The binder covered a mixed surface on an ABM domain-containing protein from Micrococcaceae: a helical face, a few strand residues and a long loop rich in acidic side chains. The binder was a nanobody, and both chains are numbered sequentially here, with no antibody numbering scheme. All structures and all changes in binding were computed, and none was checked by measurement.

Target sequence: MIRTQLPLKTRPGLVQGVLDFYADRGILARSLAQPGCLAAEIRVPLPVQDYVVVSAVWESESAYQSWVGNPERATAAKDLNALLDNAEDHLGDAEISVIHDFRAARPGSTAS

Starting nanobody: QVQLQESGGGLEQAGDSLRLSCAASGLTFSRRNMGWFRQAPGKEREFVAYISSTGGFTYYTNSVKGRFTISRDNAKNTVYLQMNSLKPEDTAVYYCARVPNLFGRESVENAKYWGQGTQVTVSS

This is the structural model for those sequences.
């Protein structure tokens, strides 16, 4: 079981634009519908800056990589790119971690 | 400054094997997905192979699947392409590049940090 974290540096003042894009296109719901996706979220680090993190939990790296190769994801990414700061240092790849231990306080909680 | 340098190309006969190397500097290599691409004379650059930052996932264009193997050594900041059973249609300049995950695995348009390339020529 792995966690992916994808940092997205937004253009100045466009954090809400990215959040709205994800909501309007249902991107988290579409990733969660992929085989082997267990949880999905988008976060805004505090204090608020021009930065969001998209996270998901996957049964395997292969499951995540199937989502990466999905043509619909690639099409949405082209439109999303207009909201992002594309300087090479700011456009990250997902950090991939093995979930070694996970605990939740309530039934049905999803991990990020 | 990010630099990628391909090496290991040469003149081969059909059925031969060849191993290409791509040395990377100026980027956090262990966090980057990488790919091999090629450009045949008079054609556009095309996707060949992809490897995830962990090395745990690989993906190939159909014409090389089963013949080519992409690998990486994160300690040496190097990507490899092992090319077996070479065919004349594999003749091209081979390039390595960073493949940003946001845009999928095969995008020539969004691949970054192109090297100078290494020529592979396969005669029948």
């Amino acid at each position: 079981m792995i966690r992916t974290q994808l940092p997205l540096k937004t253009r100045p003042g466009l954090v809400q634009g990215v959040l709205d894009f994800y909501a309007d296109r249902g991107i988290l719901a579409r990733s969660l519908a992929q085989p082997g996706c267990l949880a999905a979220e988008i976060r805004v680090p505090l204090p608020v800056q021009d930065y969001v993190v998209v996270s998901a939990v996957w049964e395997s790296e292969s499951a995540y990589q199937s989502w990466v190769g999905n043509p619909e994801r690639a099409t949405a990414a082209k439109d999303l790119n207009a909201l992002l700061d594309n300087a090479e240092d700011h456009l990250g790849d997902a950090e991939i971690s093995v979930i070694h231990d996970f605990r939740a306080a309530r039934p049905g909680s999803t991990a990020s | 400054q990010v630099q990628l340098q391909e090496s290991g190309g040469g003149l081969e006969q059909a059925g031969d094997s060849l191993r290409l190397s791509c040395a990377a500097s100026g980027l956090t290599f262990s966090r980057r997905n990488m790919g091999w691409f090629r450009q045949a004379p008079g054609k556009e650059r095309e996707f060949v192979a992809y490897i995830s930052s962990t090395g745990g996932f690989t993906y190939y264009t159909n014409s090389v699947k089963g013949r080519f193997t992409i690998s990486r050594d994160n300690a040496k900041n190097t990507v490899y392409l092992q090319m077996n059973s070479l065919k004349p249609e594999d003749t091209a300049v081979y390039y390595c590049a960073r493949v940003p995950n946001l845009f999928g695995r095969e995008s020539v348009e969004n691949a970054k940090y192109w090297g100078q390339g290494t020529q592979v020529t396969v005669s029948s």

At the start, the binder's CDR2 lay against the target's Glu61 and Gln65. CDR3 stretched from the helical residues Val68, Arg73 and Ala77 to the loop around Glu88 and Asp93. This sequence was the first working design, and a variant replaced it only if predicted to bind better.

Given V99R and Y113K, both in CDR3, the first design was expected to fall far short of the working design in binding the target. The binder's Val99 had only grazed the target's Asp93, while Tyr113 had rested against Glu88 and hydrogen-bonded to it. Positive charges might seem suited to these acidic neighbors, but the variant could not be placed reliably on the target, leaving no new contacts to interpret.

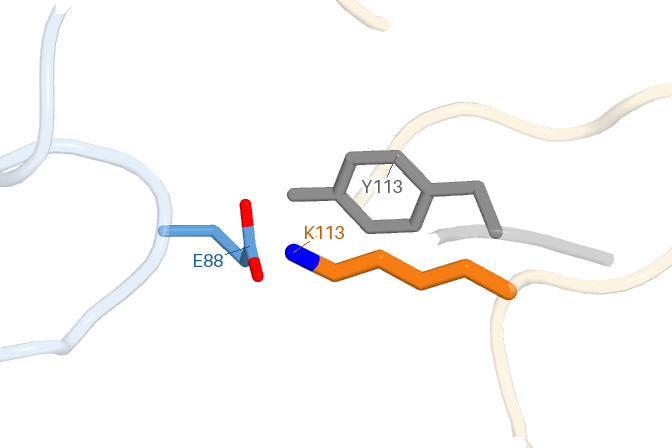
Y113K near the target's Glu88, with the variant laid onto the earlier pose, the old side chain in gray, the new one in orange and target residues in blue. Only one of the repeated predictions is pictured each time, with dashes for its possible hydrogen bonds; a bond that most other predictions lack is treated as absent in the text.

Per the model, binding after N101Y and K112N in CDR3 moved sharply downward. The binder's Asn101 had sat against the target's Val68, its backbone hydrogen-bonded to Arg73 and Asp93, whereas Lys112 had only brushed Asn86 and Glu88. No trustworthy complex emerged. A tyrosine ring may have been too large for so central a position, although K112N could also have contributed.

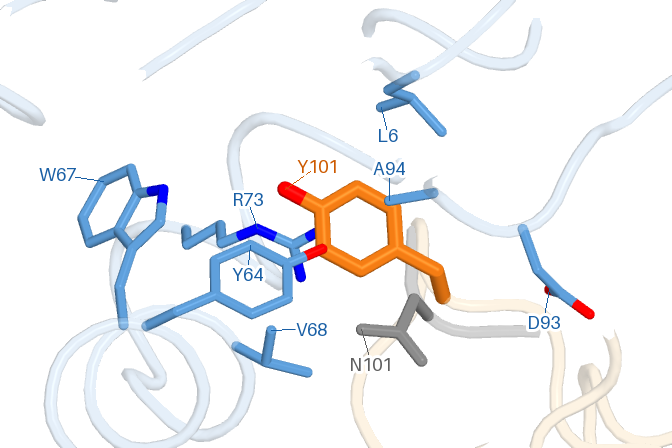
N101Y among the target's Leu6, Tyr64, Val68, Arg73 and Asp93.

The design with L102F and Y113V, also in CDR3, was predicted to bind much less tightly than the working design. The binder's Leu102 had touched the target's Ala77 and made a backbone hydrogen bond to Arg73. Valine at 113 could not supply tyrosine's hydrogen bond to Glu88, but the binding arrangement was too uncertain to show which mutation mattered.

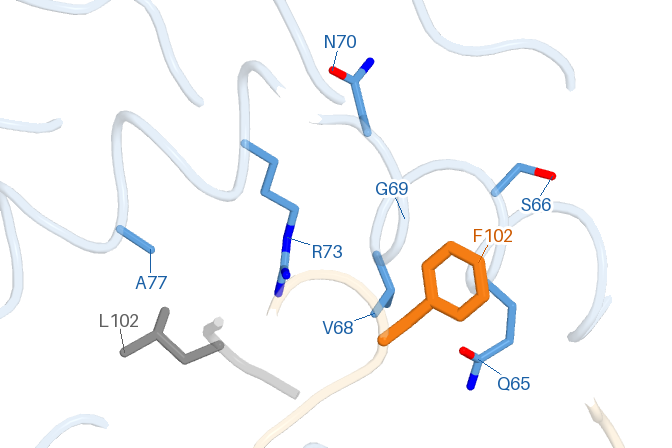
L102F, laid onto the earlier pose, with the target's Val68, Gly69, Arg73 and Ala77.

For R105L and N110G in CDR3, the computed verdict was a gain. The binder's Arg105 had hydrogen-bonded to the backbone of the target's Gln65, and leucine instead settled against Val68 and Gly69, a nonpolar patch of helix that plausibly suited it. Nearby, the binder's Asn101 left Val68, leaned on Asp93 and bonded to the backbone of Ala94. Position 110 had no lasting target contact before or after, though glycine could have altered the loop's shape. Both mutations entered the working design.

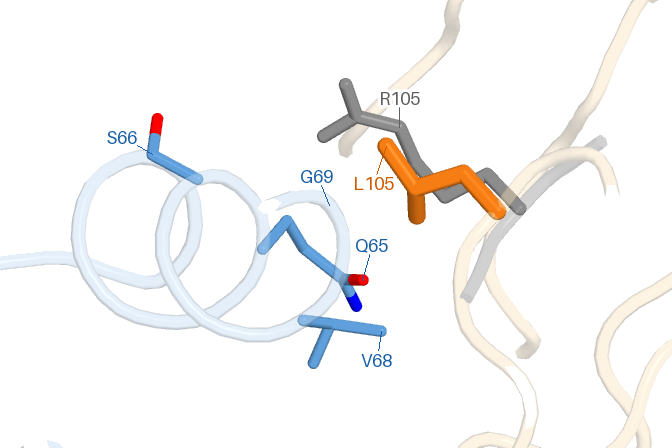
R105L beside the target's Gln65, Val68 and Gly69.

Following Y50Q and T54H in CDR2, the modelled binder bound far more weakly. Gln50 lost the hydrogen bond that tyrosine had made to the target's Gln65. His54 still bonded to Glu61 and touched Ile96, but lacked threonine's close fit against Glu61, and the binder's Ser52 lost its own bond to that glutamate. New contacts between CDR1 and the acidic loop apparently did not make up for the loosening of CDR2.

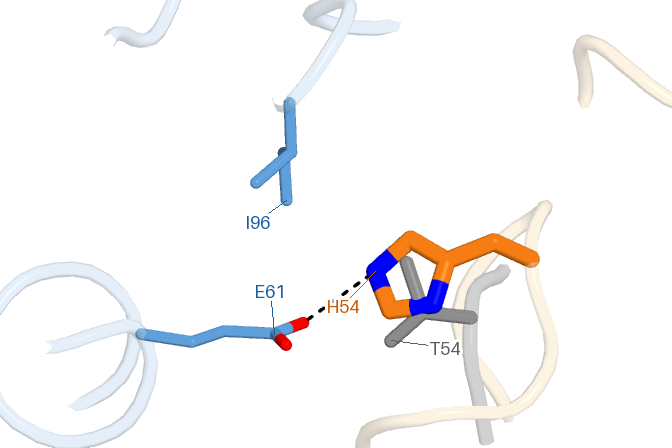
T54H with the target's Glu61 and Ile96.

With R32F in CDR1 and L105H in CDR3, the next design was expected to surpass the working design. The binder's Arg32 gave up salt bridges to the target's Asp89 and Asp93, and phenylalanine lay against Gly92, where the absence of a side chain lets a ring approach the backbone. His105 kept contact with Val68 and both touched and hydrogen-bonded to Gln65, combining a flat ring with polar atoms. The binder's Arg31 also gained bonds to the loop's backbone, while Tyr50 lost its bond to Gln65. Exposed salt bridges often contribute little, which may explain why these could be spared. The pair was carried forward, with neither mutation tested alone.

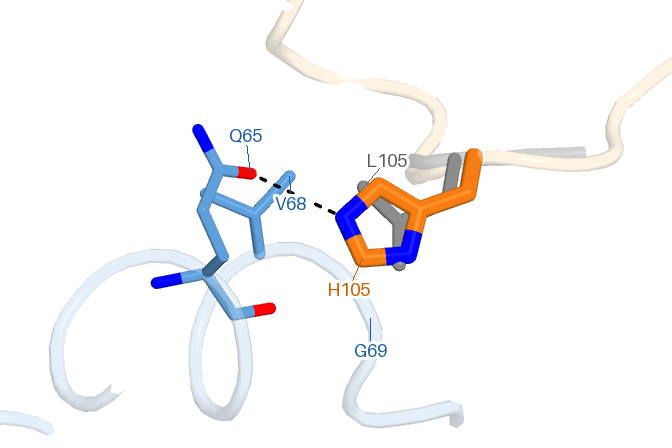
L105H beside the target's Gln65, Val68 and Gly69.

Predicted binding after P100S and N101S in CDR3 moved neither up nor down, and the working design stayed. Position 100 only skimmed the target's Asp93 either way. Ser101 lost asparagine's side-chain hydrogen bonds to Tyr64 and Arg73 and its fit against Leu6 and Asp93, yet retained the backbone bonds to Arg73 and Asp93. This suggested that the backbone did much of the work here.

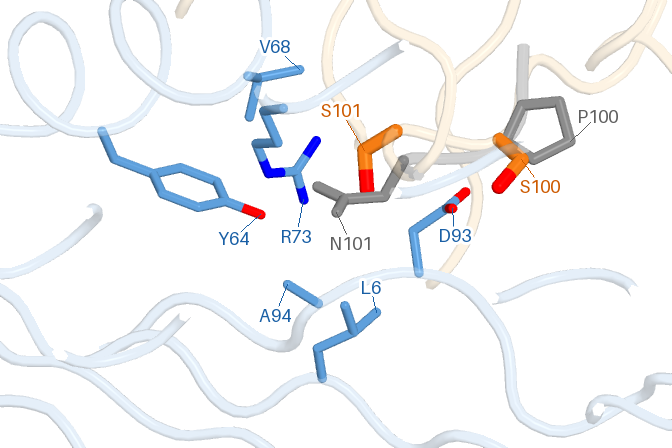
N101S and P100S with the target's Leu6, Tyr64, Arg73 and Asp93.

The N101I and G104Y design was predicted to hold the target far less tightly. Isoleucine put a branched, nonpolar group in place of the binder's hydrogen-bonding Asn101, and tyrosine added a ring where Gly104 had passed lightly by the target's Val68 and Arg73. Either could have crowded this stretch of CDR3, but the model found no dependable placement to confirm it.

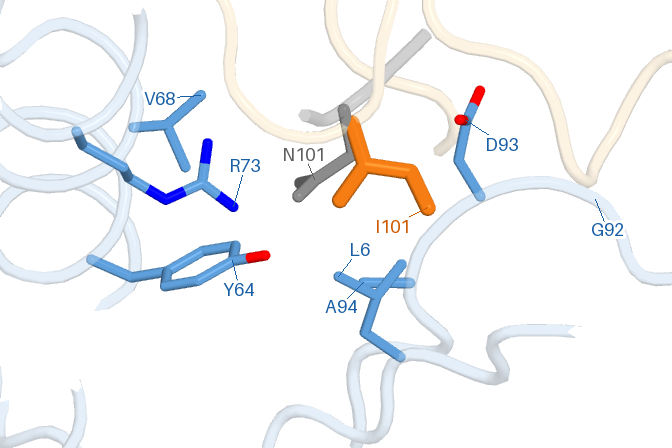
N101I, laid onto the earlier pose, among the target's Leu6, Tyr64, Arg73 and Asp93.

The computed verdict on F32N in CDR1 and V99K in CDR3 was a loss. Asn32 gave up the ring's contact with the target's Gly92 and hardly reached Asp93. Lys99, like valine before it, only grazed Asp93 and formed no salt bridge. Placing a positive charge near an acid had not been enough to pair them.

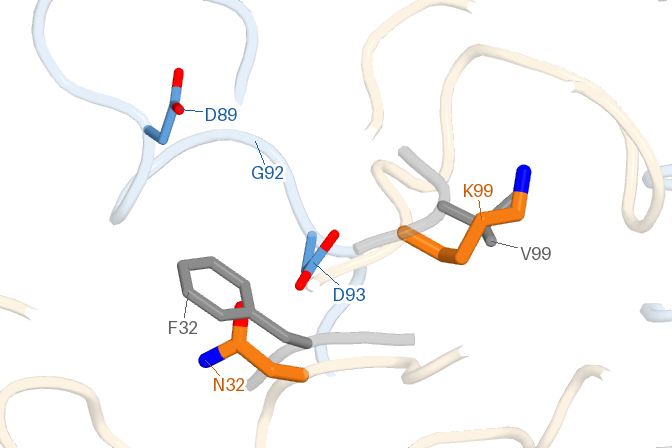
F32N and V99K near the target's Asp89, Gly92 and Asp93.

After F32W and N33L in CDR1, binding was expected to be much weaker. Tryptophan did not reproduce phenylalanine's fit against the target's Gly92 and made only glancing contact with Asp89 and Asp93. Leu33 still rested on Asp93 but lost the backbone hydrogen bond that Asn33 had made to it. The larger ring bought no extra contact, and leucine was probably a poor neighbor for a carboxylate.

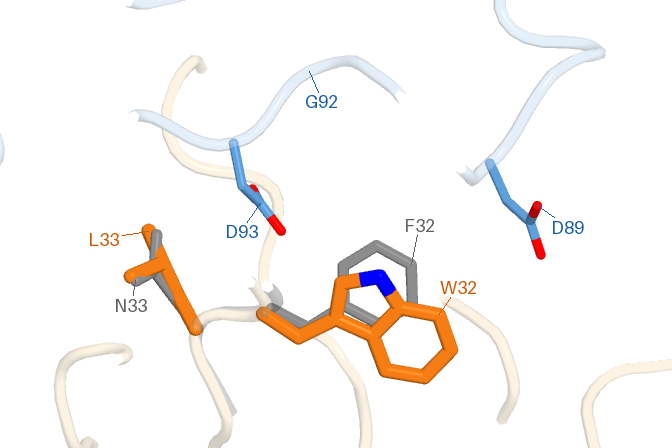
F32W and N33L near the target's Asp89, Gly92 and Asp93.

Given N101K and G104V in CDR3, the design was predicted to fall well below the working design. Lys101 formed a salt bridge with the target's Asp89 and bonded to the backbones of Pro7 and Gly92, while Val104 met Ala77 and Lys78. However, the whole binder shifted. Position 101 lost its bonds to Tyr64, Arg73 and Asp93, and the binder's Ser52 and Arg98 lost their links to Glu61 and Asp89, respectively. Attractive new contacts seem to have come at the expense of the existing fit.

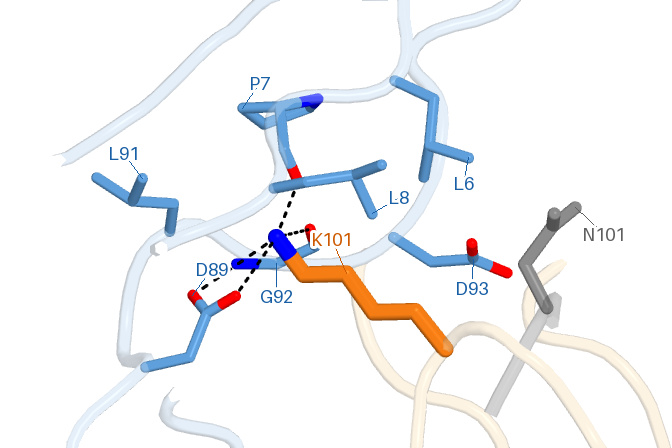
N101K with the target's Leu6, Pro7, Asp89, Gly92 and Asp93.

Per the model, R31Y in CDR1 and Y113E in CDR3 moved binding downward. The binder's Arg31 had hydrogen-bonded to the backbones of the target's Leu91 and Asp93, whereas tyrosine merely brushed Asp93 and Glu95. Tyr113 had by now been lying against Asp89, and glutamate scarcely met it, as might be expected of like charges. The binder's Asn101 also lost its hold on Asp93.

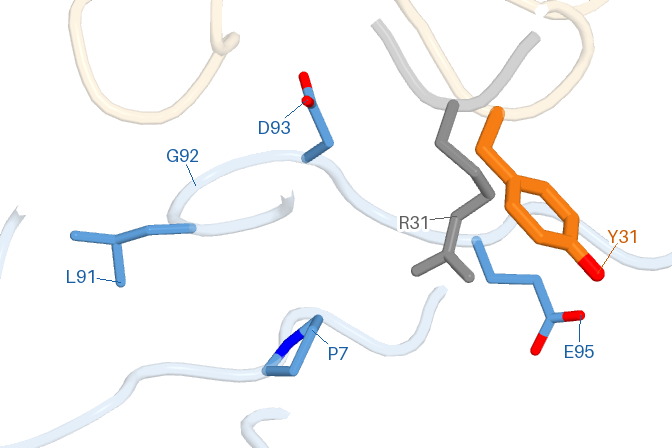
R31Y near the target's Leu91, Asp93 and Glu95.

The design with R31G in CDR1 and T54N in CDR2 was expected to bind less tightly. Gly31 lost arginine's bonds to the target loop, and the neighboring Phe32 and Asn33 came away from the target's Gly92 and Asp93. Asn54 kept neither threonine's hydrogen bond to Glu61 nor its contact with Ile96. Threonine's hydroxyl and methyl groups seemed well matched to that polar and nonpolar pair, though the loss could have arisen in either CDR.

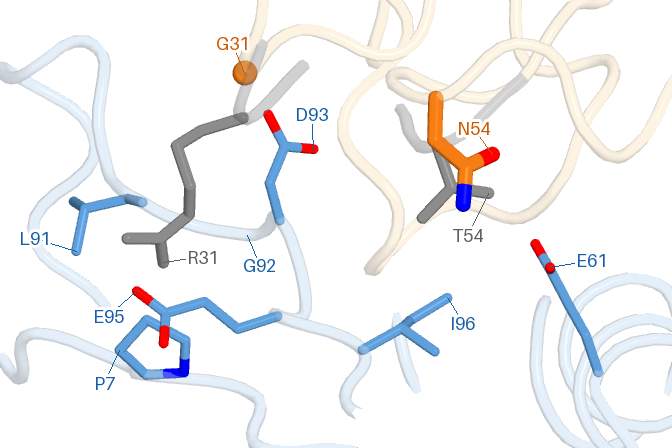
R31G and T54N with the target's Glu61, Leu91, Asp93 and Ile96.

For L27F in CDR1 and H105G in CDR3, the computed verdict was a large loss. The binder's Leu27 had made no persistent target contact, while His105 had engaged the target's Gln65 and Val68. The model could not settle on a complex. Removing the side chain at 105 was the more direct explanation, but an effect of Phe27 on CDR1 remained possible.

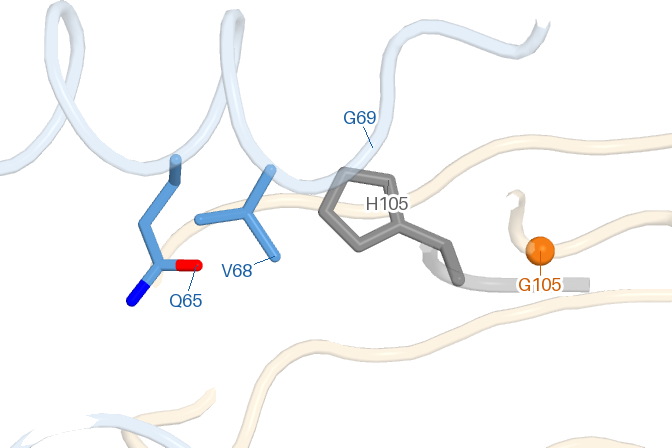
H105G beside the target's Gln65, Val68 and Gly69.

Following G56L in CDR2 and G104S in CDR3, the modelled binder bound more weakly. Position 56 stayed at the fringe of the target's Glu61 and position 104 at the fringe of Val68, so the contacts did not explain the drop. Glycine permits backbone angles that other residues resist, and either loop may have relied on that.

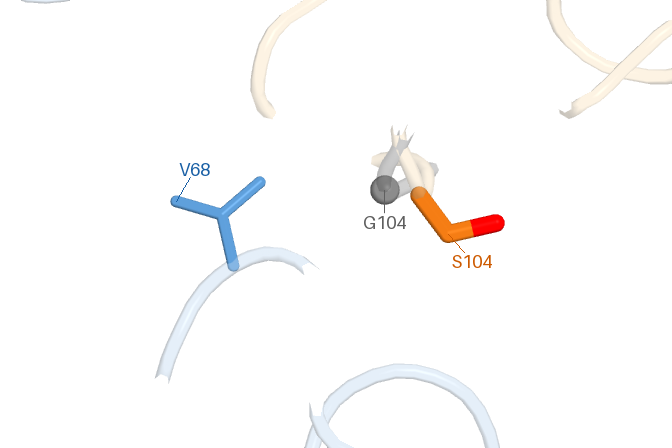
G104S beside the target's Val68.

Given S53N in CDR2 and L102F in CDR3, the design was expected to outdo the working design. Asn53 hydrogen-bonded to the backbone of the target's Ala94, which serine had only approached. Leu102 had touched Ala77 and Leu80, and phenylalanine extended this to Leu8, Asn81, Leu84 and Gly92, with backbone bonds to Arg73 and Gly92. The ring appeared to fill a largely hydrophobic pocket more completely, although the binder's Arg31 lost bonds to the loop and Phe32 left Gly92. Both mutations were kept. L102F had earlier accompanied a large predicted loss, but with Y113V and in a different background, which shows how little a pair reveals about either member.

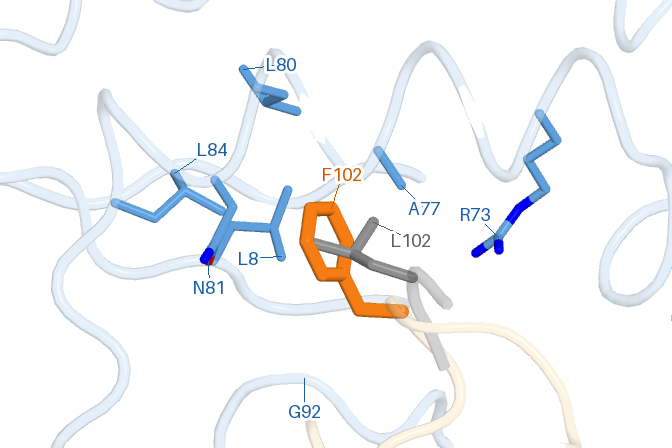
L102F among the target's Leu8, Arg73, Ala77, Leu80, Asn81, Leu84 and Gly92.

That design was the best overall. It differed from the start by R32F, S53N, L102F, R105H and N110G, was predicted to bind far better, and had a confidently modelled interface.

Final nanobody: QVQLQESGGGLEQAGDSLRLSCAASGLTFSRFNMGWFRQAPGKEREFVAYISNTGGFTYYTNSVKGRFTISRDNAKNTVYLQMNSLKPEDTAVYYCARVPNFFGHESVEGAKYWGQGTQVTVSS

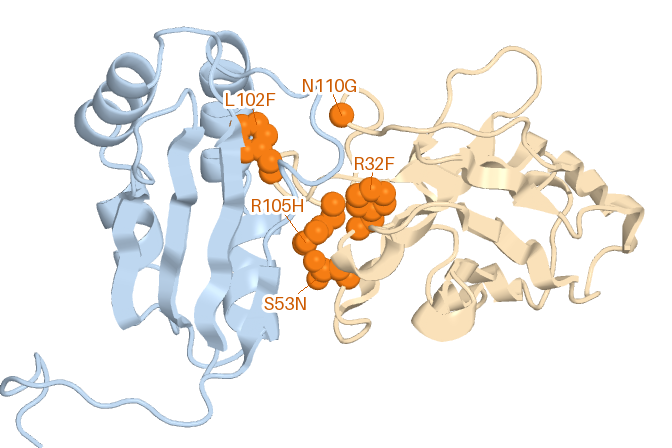
The final complex, with the target in pale blue, the binder in pale orange and the side chains that differ from the start as orange spheres.

For this target, the predictions favor an interface centered on CDR3, with the caution that every mutation was tested in a pair. They favor phenylalanine at binder position 102 for the pocket lined by the target's Leu8, Ala77, Leu80 and Leu84, a small polar residue at 101 whose backbone can bond to Arg73, and histidine at 105 against Gln65 and Val68. Along the target's acidic loop, the preferred design has Phe32 and Tyr113 at Asp89, Asn33 and Arg98 at Asp93, and Asn53 at the backbone of Ala94. The target's Glu61 appears best served by the small hydroxyl side chains of the binder's Ser52 and Thr54. The predictions argue against larger residues at 101, replacing Gly104, Thr54 or Tyr113, stripping the side chain from 105, and adding positive charge at 99 simply because the nearby loop is acidic.